Tuning an antibody against a DUF1878 family protein

The target is a DUF1878 family protein from Bacillaceae: MDHLLTRIEKLEYHQTLLMKMIRSAGFEFDRLVITHNLGQPEVEEFLIMCEELNKEMLEQKAEKFIFYAPLFVQFKRRLTPKLDHREVIEACLKQRIFPELMDKLKRNIED

The starting antibody Fv, with each chain numbered sequentially: VH: QVQLQESGPGLVKPSETLSLTCTVSGFSVRIYPLHWVRQAPGKGLEWLGVIGIAGSVNYNTPFTSRLTISVDTSKNQFSLKLSSVTAADTAVYYCARETVSGSFHWGQGTLVTVSS VL: EIVLTQSPDFQSVTPKEKVTITCRASQSTSKLVHWYQQKPDQSPKLLIKHTKVLESGIPSRFSGSGSGTDFTLTINSLEAEDAATYYCQQGEDDRFTFGQGTKLEIK

All structures and binding effects here are computed, not measured, and it would take experiments to confirm them.

1. The first mutations are heavy R30→S and V100→T. The starting design, our first template, has no reliable pose, so the old residues' contacts are unknown. Real talk: is this pair bad news for binding? Prediction: yes, binding suffers. The variant cannot be placed either, so contacts offer no explanation.

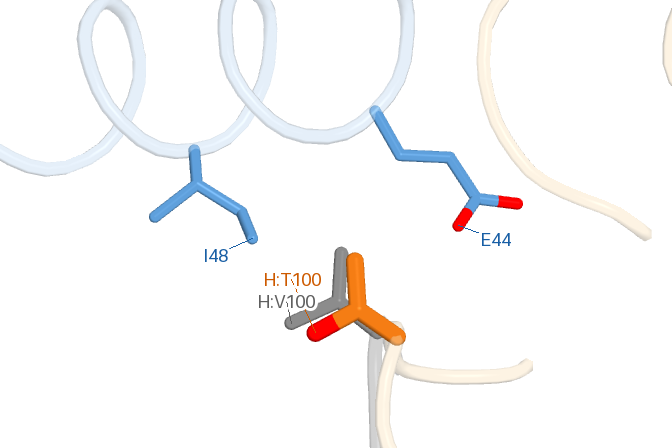
Heavy V100→T near target E44 and I48, with the old binder overlaid on the new pose (old side chain gray, new orange, target blue). In every panel, a dashed line is a polar contact in that particular model; the text counts only contacts that most of the models share.

2. Light K52→S replaces a CDR-L2 lysine with no known partner. Is binding lower or higher afterward? Prediction: lower. A long, charged side chain becomes small and neutral, but without a dependable pose the cause stays open.

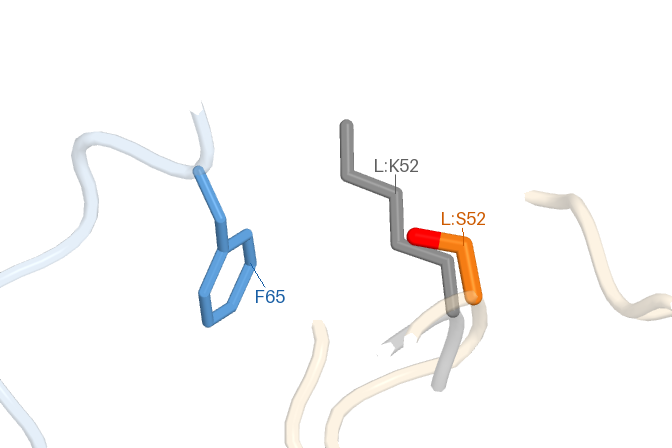
Light K52→S beside target F65.

3. Suppose we swap in heavy E98→Q, neutralizing a CDR-H3 glutamate whose contacts are unknown. Is that an upgrade? Prediction: no, a downgrade. Glutamine is about the same size, which hints that the charge matters, though the pose remains uncertain.

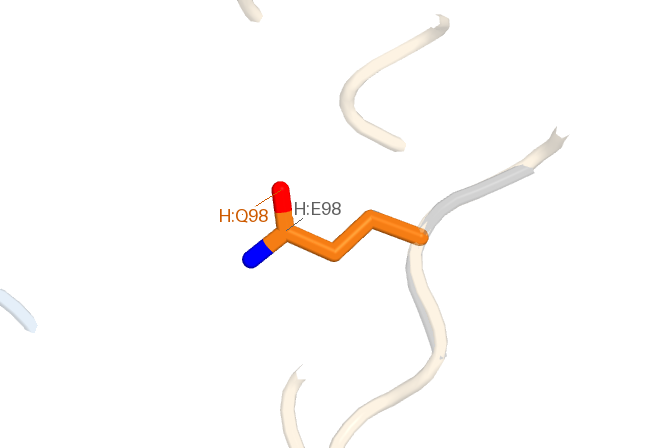
Heavy E98→Q, with the old binder overlaid on the new pose and no target residue close enough to draw.

4. Light K49→D reverses the charge of a framework lysine with no established contacts. Is that bad news? Prediction: yes, binding suffers. No trustworthy pose emerges to show why.

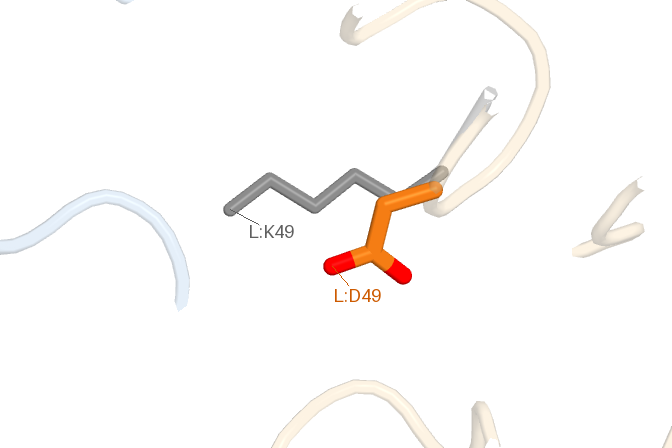
Light K49→D, with the old binder overlaid on the new pose and no target residue in range.

5. Heavy I53→V and E98→L change two residues whose partners are unresolved. Does binding go down or up? Prediction: down. The variant has no clear pose, and the two effects cannot be separated. The starting design remains the template.

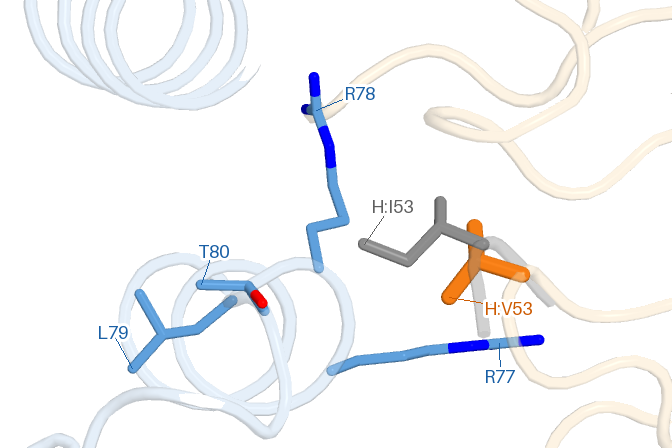
Heavy I53→V near target R77, R78, L79 and T80.

6. Suppose we try heavy I31→M in CDR-H1, where the isoleucine's contacts are unknown. An upgrade? Prediction: yes, an upgrade, and the new template. The antibody now takes a confident pose, with heavy M31 against target E45 and I48. Longer and more flexible than isoleucine, methionine may fit this helix surface more easily.

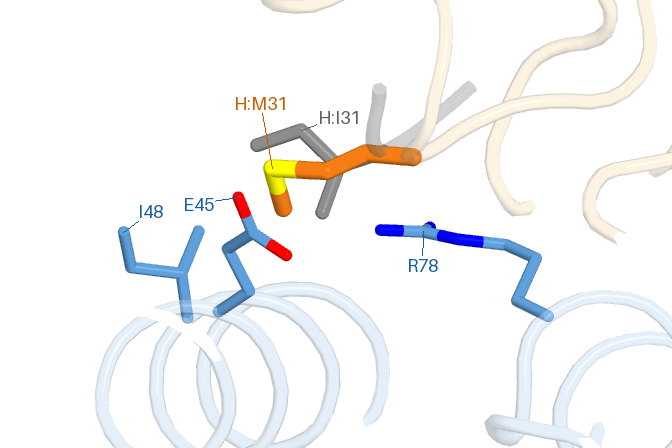
Heavy I31→M with target E45, I48 and R78.

7. Heavy E98→Y replaces a glutamate that hydrogen-bonds to target Q74 and forms a salt bridge with target R77. Bad news for binding? Prediction: yes, binding suffers badly. The pose becomes unreliable, probably because a bulky, neutral ring cannot replace that charge pairing.

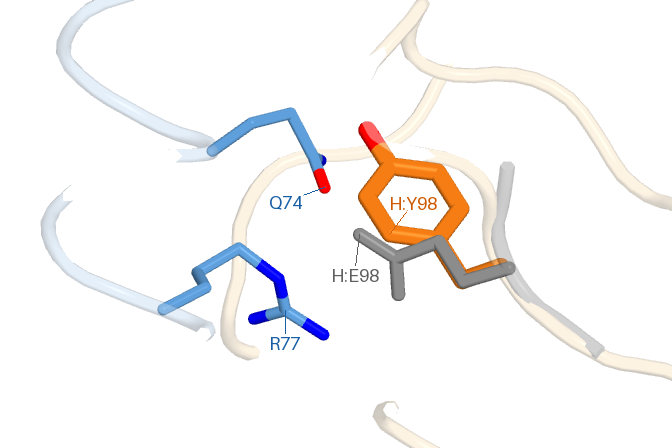
Heavy E98→Y overlaid on the earlier pose, with target Q74 and R77.

8. Heavy M31→Q and E98→H alter the methionine resting on target E45 and I48 and the glutamate holding target Q74 and R77. Is binding lower or higher? Prediction: much lower. No dependable pose survives. Losing nonpolar packing, the negative charge or both could be responsible.

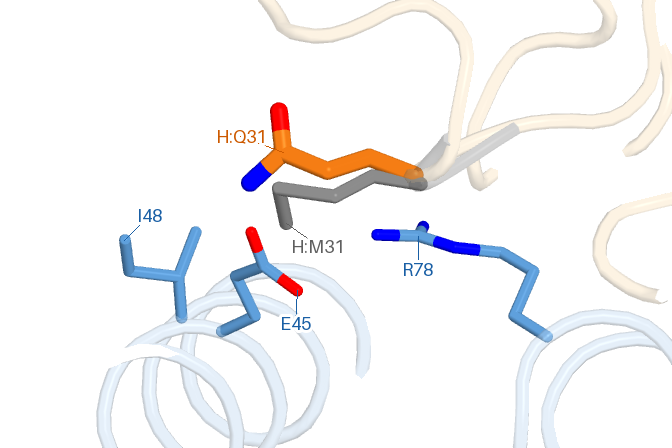
Heavy M31→Q overlaid on the earlier pose, with target E45, I48 and R78.

9. Suppose we make heavy P33→V and T99→Q. The proline lies against target R77, while the threonine only grazes target Q74. Is this an upgrade? Prediction: yes, and both mutations join the template. The new residues keep the same contacts, leaving the gain unexplained. Removing proline might let CDR-H1 settle better, but neither mutation is tested alone.

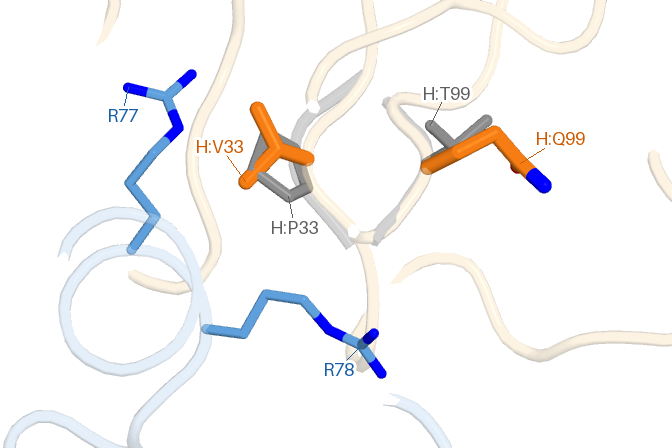
Heavy P33→V and T99→Q with target R77 and R78.

10. Heavy R30→S and V100→T return on the current template. Here the arginine packs against and salt-bridges to target E45, and the valine nestles among target E52, L53 and E56. Is the pair bad news? Prediction: yes, binding drops sharply. The pose loses its certainty. Serine cannot supply the salt bridge and threonine makes a packing residue more polar; either could hurt.

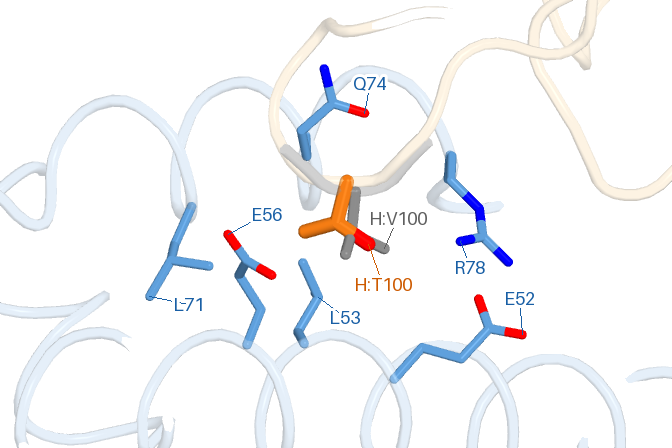
Heavy V100→T overlaid on the earlier pose, with target residues including E52, L53 and E56.

11. Light G91→L adds a side chain in CDR-L3, where glycine makes no lasting target contact. Does binding end up lower or higher? Prediction: higher, so the leucine enters the template. It packs against target R77, as heavy E98 now does too, and light H50 gains contact with target P70. Leucine probably fills space beside the arginine's nonpolar stem.

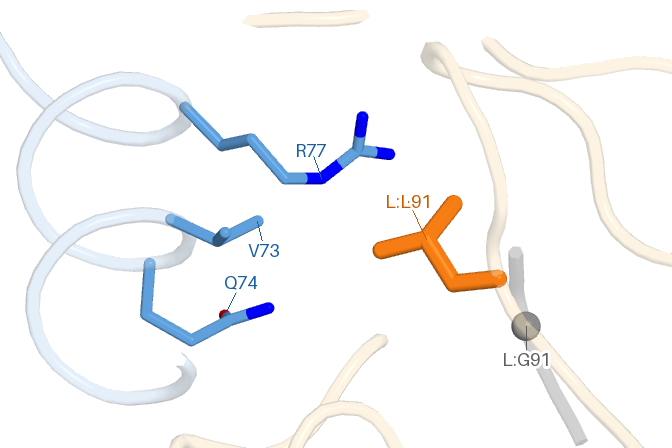
Light G91→L with target V73, Q74 and R77.

12. Suppose we combine heavy H35→Y with light K49→E. The histidine brushes target R77, and the lysine forms a salt bridge with target E56. An upgrade? Prediction: no, a large downgrade. The antibody can no longer be placed reliably. A glutamate facing target E56 and nearby E59 would likely be repelled, though the larger tyrosine may also crowd its surroundings.

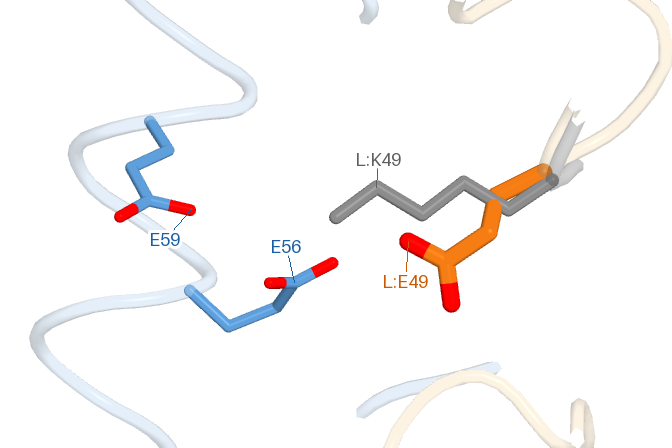
Light K49→E overlaid on the earlier pose, with target E56 and E59.

13. Heavy G102→N replaces a CDR-H3 glycine that just skims target Q74. Is that bad news? Prediction: no, it is neutral, and the template stays. The asparagine hydrogen-bonds to target Q74, and light H50 and V53 gain contact with target F67. However, light L32 and H50 let go of target F65, so the gains and losses may cancel.

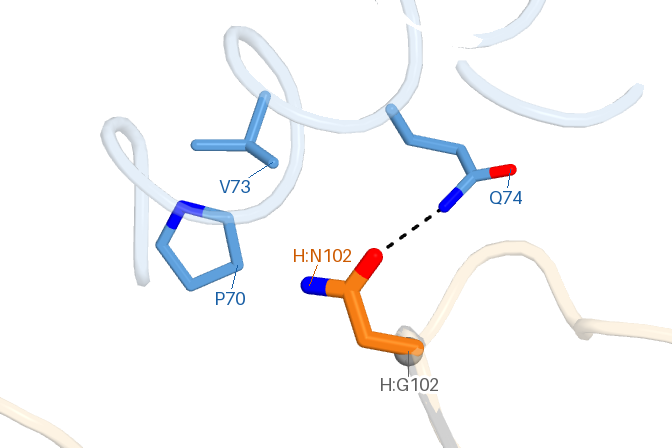
Heavy G102→N with target P70, V73 and Q74.

14. Heavy Q99→T restores the original threonine, alongside heavy F104→L. The glutamine hardly reaches target Q74, and the phenylalanine has no stable target contact. Is binding lower or higher? Prediction: higher, and both are carried forward. Contacts at these positions are unchanged. An internal adjustment of CDR-H3 is plausible, but neither mutation can be singled out.

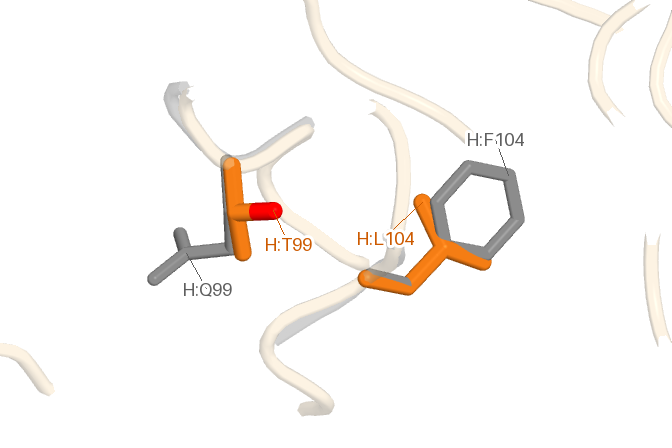
Heavy Q99→T and F104→L, with no target residue near enough to show.

15. Suppose we swap in heavy Y32→W and light L32→V. The tyrosine hydrogen-bonds to target E52 and packs against it and target R78; the leucine rests on target F65 and F67. An upgrade? Prediction: no, a steep downgrade. Tryptophan keeps only target R78, and valine scarcely reaches target F65. Heavy M31 loses target I48 and its backbone hydrogen bond to target R78, while heavy V100 loses target E56. New backbone hydrogen bonds from heavy E98 and T99 to target R78 apparently cannot compensate. Both the missing hydroxyl and the shorter light-chain residue may contribute.

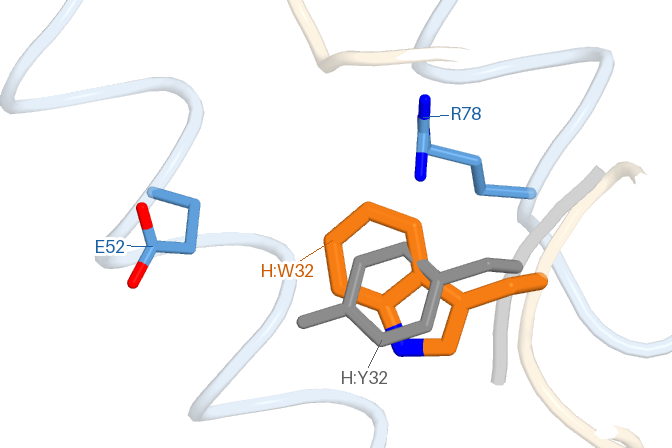
Heavy Y32→W with target E52 and R78.

The best design is the template from round 14, predicted to bind far better than the start. It carries heavy I31→M, P33→V and F104→L, plus light G91→L: VH: QVQLQESGPGLVKPSETLSLTCTVSGFSVRMYVLHWVRQAPGKGLEWLGVIGIAGSVNYNTPFTSRLTISVDTSKNQFSLKLSSVTAADTAVYYCARETVSGSLHWGQGTLVTVSS VL: EIVLTQSPDFQSVTPKEKVTITCRASQSTSKLVHWYQQKPDQSPKLLIKHTKVLESGIPSRFSGSGSGTDFTLTINSLEAEDAATYYCQQLEDDRFTFGQGTKLEIK

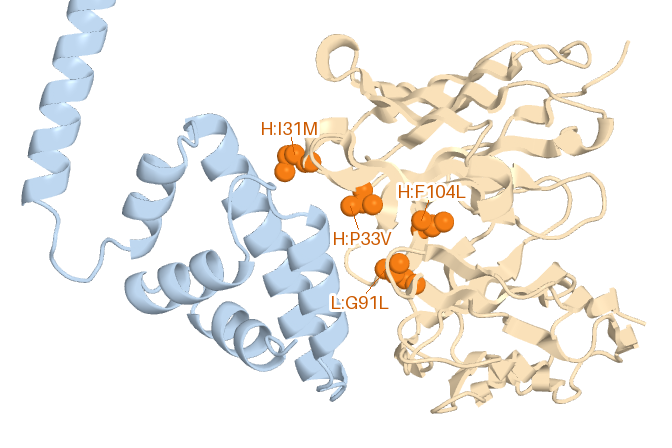
The final complex, with the target pale blue, the binder pale orange and side chains that differ from the start as orange spheres.

The predictions favor complementary charges: positive side chains at heavy 30 for target E45 and at light 49 for target E56 and E59, and negative ones at heavy 98 and light 94 for target R77. Heavy E98 also hydrogen-bonds to target Q74.

They also favor close nonpolar packing: heavy M31 against target E45 and I48, heavy V100 around target L53, heavy V33 and light L91 against target R77, and light L32 and CDR-L2 over the patch formed by target F65, F67 and P70. Heavy Y32 supplies both a ring and a hydroxyl for target E52.

They argue against replacing heavy E98, making light 49 acidic or trimming light K52 to serine. Paired mutations also suggest caution with polar replacements at heavy 31 and 100, and an extra hydrogen bond need not help when packing is lost elsewhere.